# A helical minibinder on a Porphyromonas single-stranded DNA-binding protein

The surface we will look at was mostly a stretch of β-strands, where aromatic side chains lay among lysines and arginines. It belonged to our target, a single-stranded DNA-binding protein from Porphyromonas, and a 69-residue minibinder covered it. Every structure and binding effect here was predicted by computation, not measured.

The target: MGKTYNKIILIGYVGSDPEIKYYDFTSLRAHFSLATNERGYINKENEKVDPQTDWHSISAFGANAKFVESYVKTGQLLLVEGKLRYKSTPNHKGEISKTPMIVASSIEILGDKSASSQPEKDKEPEETQEPIPWDKMIETLESDVNDLPF

The starting binder: GPEEMEKLEALFREYLPKLKAAPPGERKALAARYMNELMELLFLMEDSPEADAMFLEMNRAFREVVKQQ

Co-folded model of the target and the binder:
Amino acid sequence: MGKTYNKIILIGYVGSDPEIKYYDFTSLRAHFSLATNERGYINKENEKVDPQTDWHSISAFGANAKFVESYVKTGQLLLVEGKLRYKSTPNHKGEISKTPMIVASSIEILGDKSASSQPEKDKEPEETQEPIPWDKMIETLESDVNDLPF
Amino acid sequence: GPEEMEKLEALFREYLPKLKAAPPGERKALAARYMNELMELLFLMEDSPEADAMFLEMNRAFREVVKQQ
């Protein structure tokens, strides 16, 4: 029988402090948004395509929820691995619809403890630019994504 | 939805006997795994007080088994 595959890998910035729901003394879940950015480019018609931000809904349970509760804050850069799932929610008409969610299997705060003592890059940092170390993280992930169709 | 509620109930009916059959020293870890699976399913359902109450009753039942030696 054919086996299916459901895997999501994101590197992005936390959009707001996580929402925590407690069910009993030992059970909790966490939810937060994660932003990923695509840079602008010039297309084949010589037209500018503006930068784009996508927002992803991340949910965590068990040990991952405890990690989120304890350590995850707005503005942190995370590596999130998980599965794409769909949550039943009412829409504005009261009908039930399916909203995409990422159920995290692994969450890692990106940032090097040794790099926190090496904040100076001699390269030209912009004061208003948000530092995005995505090129370094792409190197880490390139073997996993090199056969994607796009 | 009703299908997801039935799945939640069916998983509980499967898991409780398995928890009772497990060696006492393994029950806490096994219960935690089962509860995490049930919580994820509950999360994917439309929010409802009925589903939340059912989940809490399942949690209570698992804790009772873990307490027994």
């Amino acid at each position: 029988m054919g086996k299916t595959y459901n895997k999501i890998i994101l590197i992005g910035y936390v959009g707001s402090d996580p929402e925590i729901k407690y069910y009993d003394f030992t059970s909790l879940r966490a939810h937060f948004s994660l932003a990923t950015n695509e840079r602008g480019y010039i297309n084949k018609e010589n037209e500018k395509v503006d930068p784009q931000t996508d927002w992803h809904s991340i949910s965590a349970f068990g040990a991952n929820a405890k990690f989120v509760e304890s350590y995850v804050k707005t503005g942190q850069l995370l590596l999130v691995e998980g599965k794409l799932r769909y949550k039943s929610t009412p829409n504005h008409k009261g009908e039930i619809s399916k909203t995409p969610m990422i159920v995290a299997s692994s969450i890692e705060i990106l940032g090097d403890k040794s790099a926190s003592s090496q904040p100076e890059k001699d390269k030209e940092p912009e004061e208003t630019q948000e530092p995005i170390p995505w090129d370094k993280m792409i190197e880490t992930l390139e073997s996993d994504v090199n056969d994607l169709p796009f | 939805g009703p299908e997801e509620m039935e799945k939640l109930e069916a998983l509980f009916r499967e898991y409780l006997p398995k928890l009772k059959a497990a060696p006492p020293g393994e029950r806490k870890a096994l219960a935690a795994r089962y509860m995490n699976e049930l919580m994820e399913l509950l999360f994917l359902m439309e929010d409802s007080p009925e589903a939340d109450a059912m989940f809490l009753e399942m949690n209570r039942a698992f804790r009772e088994v873990v307490k027994q030696q």

The binder's second helix lay across target Y23, F61 and R85, and its third passed target K21 and D24. Each candidate was made from the best design so far, the parent, and compared with it.

## M45S + R63L

With M45S + R63L, predicted affinity increased. Binder position 45 gave up a backbone hydrogen bond to target K87, while position 63 moved from target F25 to F150, an aromatic partner suited to leucine. The pose also shifted, so neither swap could claim the credit. Both were carried forward.

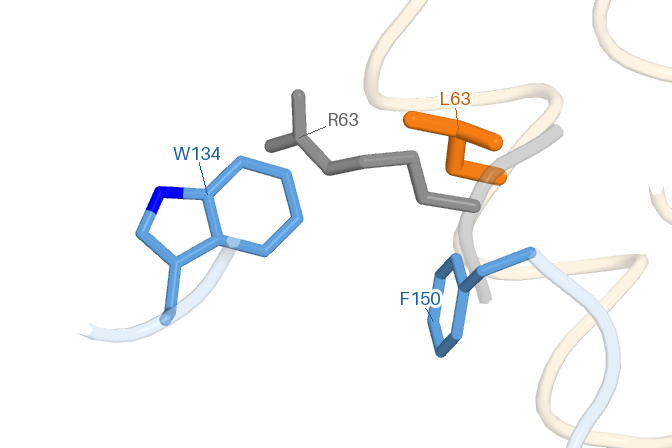
R63L near target W134 and F150, with the old side chain gray, the new one orange and target residues blue. Only one of the repeated predictions is pictured each time, with dashes for its possible hydrogen bonds; the text counts only contacts that most of the models share.

## R27E + K28R + M35L + E40D

Next came R27E + K28R + M35L + E40D, and modelled binding was greatly diminished. No reliable pose emerged. Binder E40 had rested on target F61 and V103 and formed salt bridges with K83 and R85. Aspartate may have been too short, though the other swaps could have contributed.

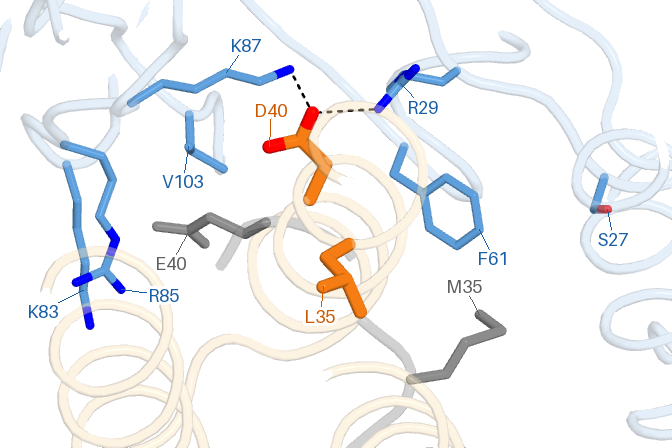
E40D and M35L near target S27, F61, K83 and R85.

## G25E + N36D

For G25E + N36D, computed affinity fell. Binder D36 kept asparagine's hydrogen bond to the backbone of target G62, and E25 found no lasting partner. Elsewhere, binder D47 lost its salt bridge to target R29, a possible cost that could not be assigned to either swap.

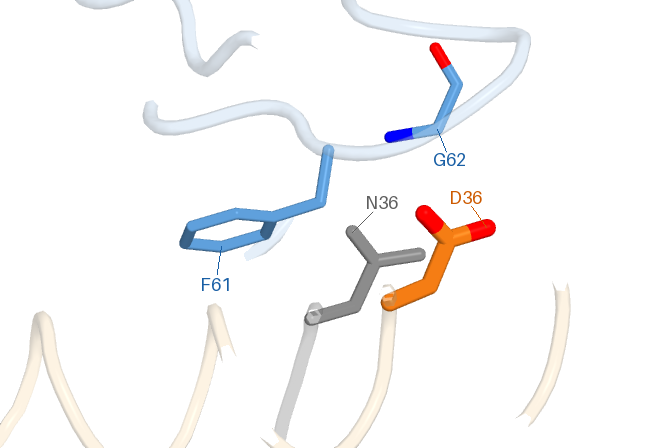
N36D beside target F61 and G62.

## M35S + E40W

The M35S + E40W candidate was expected to bind far less tightly than the parent. Its placement was uncertain. Binder M35 had only grazed target S27, so the likelier cause was a bulky, neutral tryptophan replacing the salt-bridging glutamate.

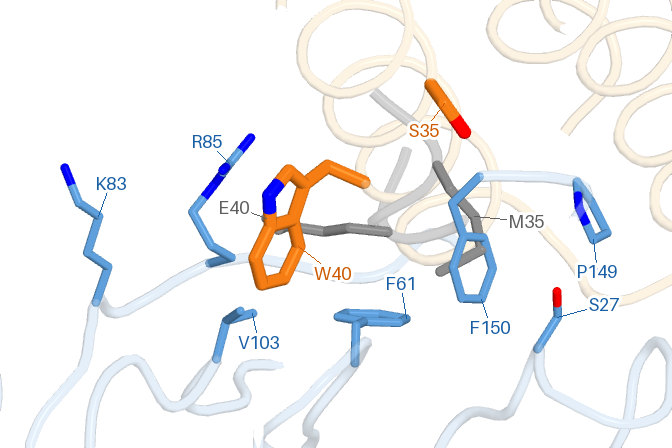
E40W and M35S near target S27, F61, K83 and R85.

## F43I

As a result of F43I, predicted affinity decreased. Isoleucine still touched target R29, F61 and M101, but the binder shifted, and its M39 left target S27 and L28. Other contacts formed, so the cause was unclear.

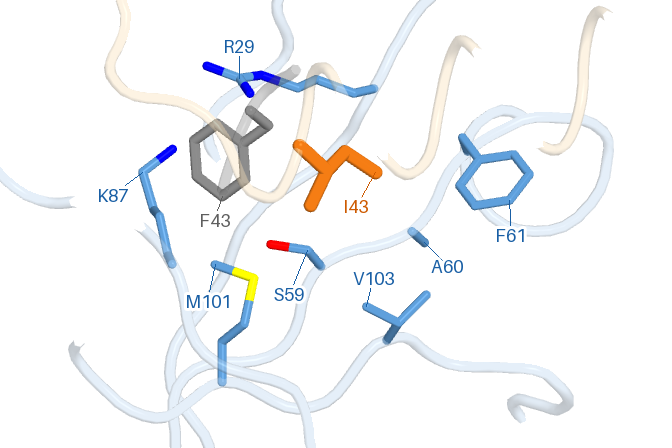
F43I among target R29, F61, K87 and M101.

## E40H + D52F

When E40H + D52F was examined, computed binding was sharply weakened. No dependable pose remained. Both swaps removed acids that had faced positive charges: binder E40 at target K83 and R85, and binder D52 at target K21.

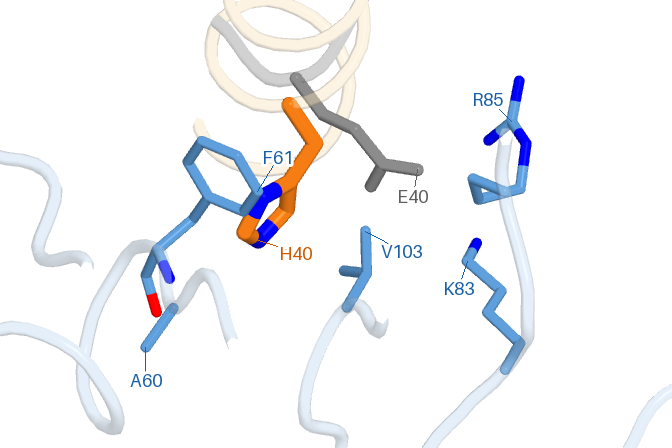
E40H near target F61, K83 and R85, overlaid on the parent's pose.

## E40Y

For E40Y, predicted affinity fell steeply. This swap alone left the binder without a credible placement. Tyrosine might have suited target F61, but it brought bulk and no negative charge for K83 and R85, which suggested that glutamate's charge, size or both mattered.

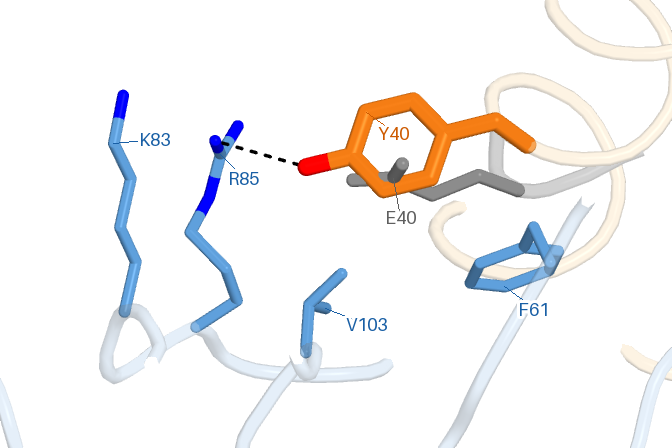
E40Y near target F61, K83, R85 and V103.

## K67F

The K67F candidate was expected to bind less tightly than the parent. Neither side chain held a steady target contact. The pose shifted and binder N36 lost its hydrogen bond to target G62, but nothing at position 67 explained why.

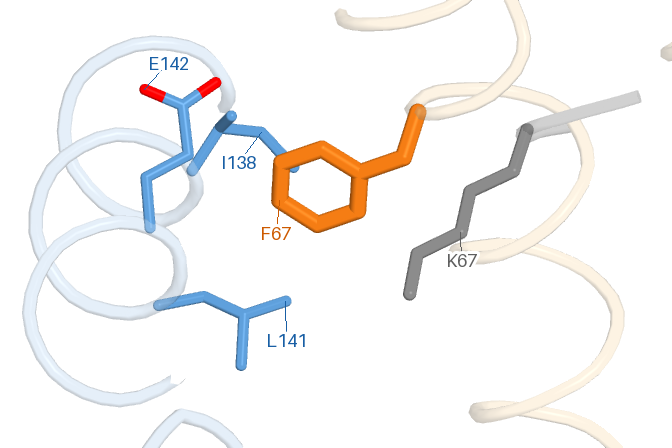
K67F with target I138, L141 and E142.

## M39V + E40D + E46V + K67F

With M39V + E40D + E46V + K67F, modelled affinity decreased greatly. The binder could not be placed reliably. Its long, flexible M39 had spanned target Y23, S27, L28, R29 and F61, a reach valine probably lacked. Position 40 was shortened too, so the blame could not be separated.

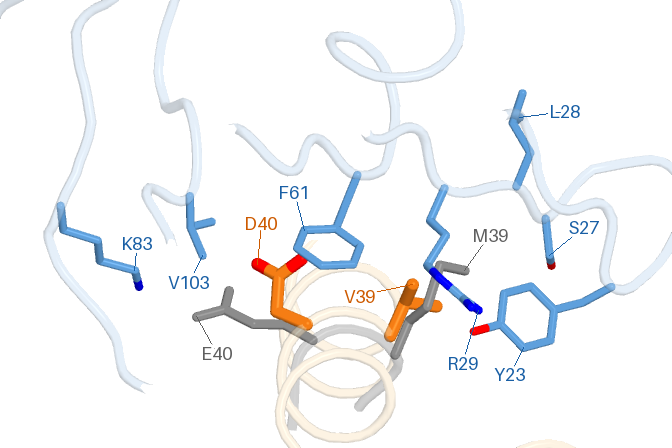
M39V and E40D near target Y23, R29, F61 and K83, overlaid on the parent's pose.

## M35I

Then came M35I, and predicted binding was diminished. Both side chains merely brushed target S27. The pose moved, but the contacts offered no explanation.

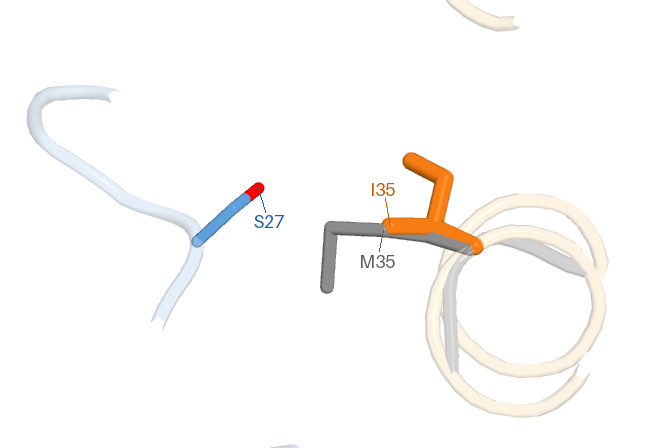
M35I beside target S27.

## R27L + F55R

For R27L + F55R, computed affinity dropped far below the parent's. No convincing pose was found. Binder R27 had scarcely met target P149, whereas binder F55 had lain against target Y23 and S27. Trading that ring for a charge was the more plausible cause.

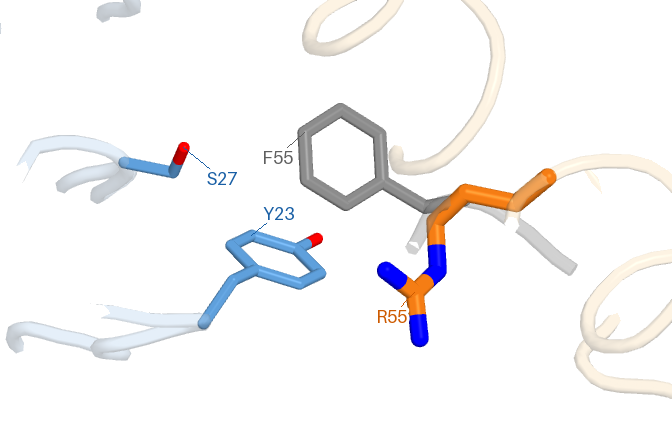
F55R near target Y23 and S27, overlaid on the parent's pose.

## N59K

The N59K candidate was expected to bind more tightly than the parent. Asparagine had held no steady contact, while lysine formed a salt bridge with target D24 and hydrogen bonds with T26 and S27. Its length and positive charge apparently suited this polar patch, and it became the parent.

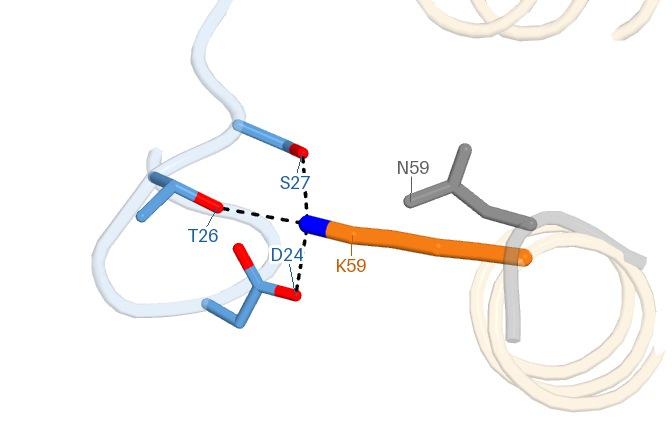
N59K with target D24, T26 and S27.

## E9D + L16F + E40I + L44R

As a result of E9D + L16F + E40I + L44R, predicted affinity decreased sharply. Binder I40 kept the packing on target F61 and V103 but lost the salt bridges, and binder R44 put a positive charge beside target R85. Binder positions 9 and 16 also let go of the target's tail. Poor charge matching probably contributed, though no swap was isolated.

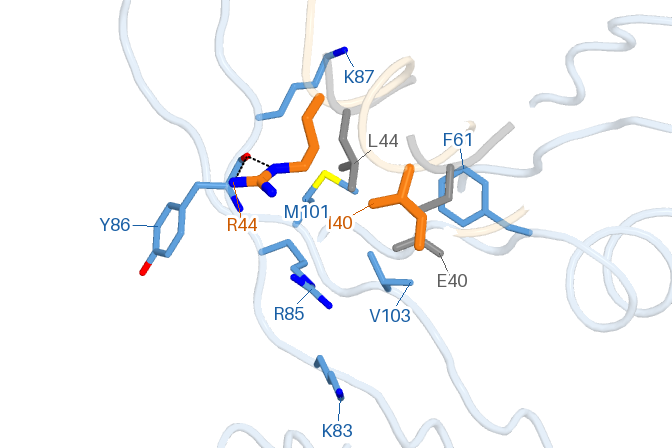
L44R and E40I near target F61, K83, R85 and V103.

## R27I + A32T + L44Y + A61N

When R27I + A32T + L44Y + A61N was examined, modelled binding was greatly diminished. The pose was unresolved. Binder L44 had nestled against target R85 and K87, with a backbone hydrogen bond to S88, and tyrosine may have crowded that spot. Binder R27, which had rested on target W134, was another suspect.

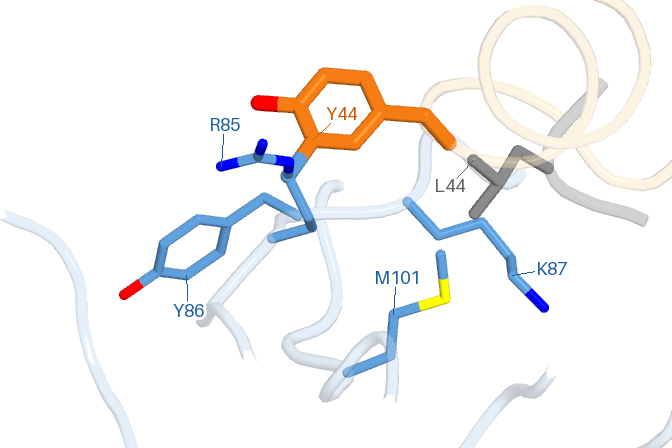
L44Y near target R85, Y86, K87 and M101.

## L44V + F55K + V66Q + K67R

For L44V + F55K + V66Q + K67R, predicted affinity fell a long way. No trustworthy pose emerged. Besides shortening binder L44, the swaps put polar side chains where binder F55 had met target Y23, and binder V66 had met target I132, W134 and M137. Lost nonpolar packing was a reasonable guess.

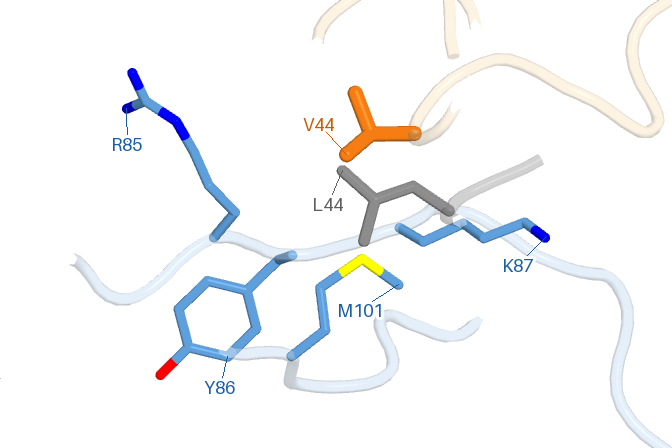
L44V near target R85, Y86, K87 and M101.

## M35I + F43I + S45M + K67R

The M35I + F43I + S45M + K67R candidate was expected to bind more tightly than the parent. Binder I43 touched target R29, F61, M101 and now V103, and both I43 and the restored M45 made backbone hydrogen bonds to target K87. Binder I35 and R67 had no lasting partners. M35I and F43I had each fared worse alone in the earlier parent, so context evidently mattered. All these swaps were carried forward.

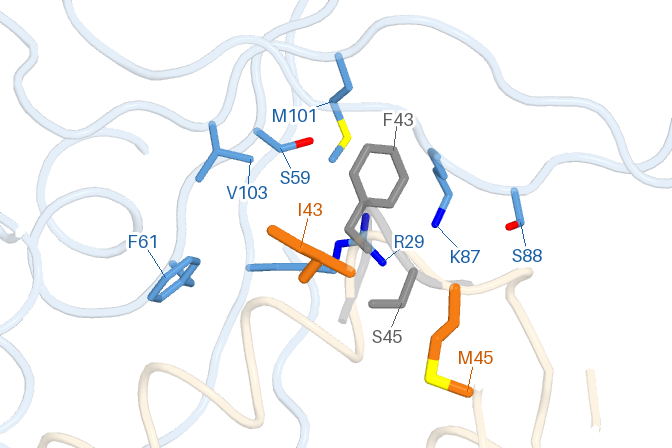
F43I and S45M near target R29, F61, K87 and V103.

## E4D + E46P

With E4D + E46P, predicted affinity held about level. The shorter binder D4 lost the hydrogen bond to target S88, while binder P46 lay against target S88 and P90. Gains and losses may have balanced, and the parent stayed.

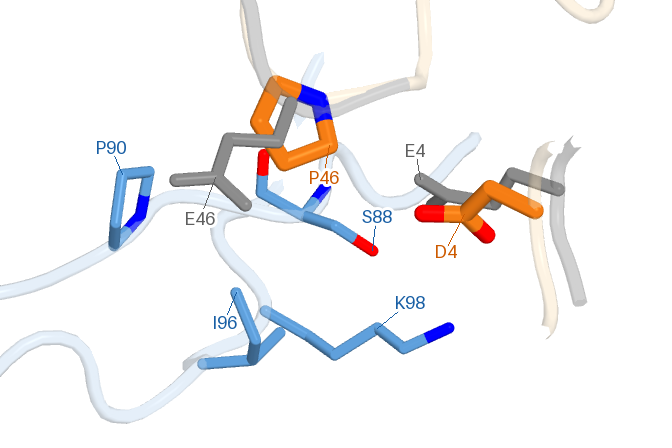
E46P and E4D near target S88, P90 and K98.

## What this target wants

The best design carried M35I + F43I + N59K + R63L + K67R, with methionine back at position 45. It was predicted to bind far better than the start, through a confidently modelled interface.

Its sequence: GPEEMEKLEALFREYLPKLKAAPPGERKALAARYINELMELLILMEDSPEADAMFLEMKRAFLEVVRQQ

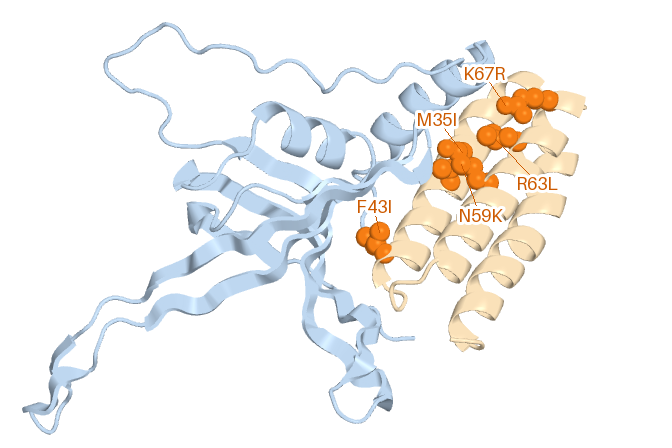
The final complex, with the target pale blue, the binder pale orange and side chains that differ from the start as orange spheres.

The predictions favored well-placed charges around a nonpolar center. The clearest cases were binder E40, facing target K83 and R85, and binder K59, reaching target D24, T26 and S27. Binder acids D47 and D52 added salt bridges, the first to target R29 and K87, the second to K21.

At the center, the favored designs kept binder M39 and F55 against target Y23, and binder L44 against target R85, backbone-bonded to S88. Binder position 43 offered target F61 and M101 a hydrophobic side chain, with isoleucine succeeding only alongside other swaps.

The predictions argued against replacing binder E40, resizing M39 or L44, or putting positive charge at binder positions 44 or 55, though of these only E40Y was tested alone.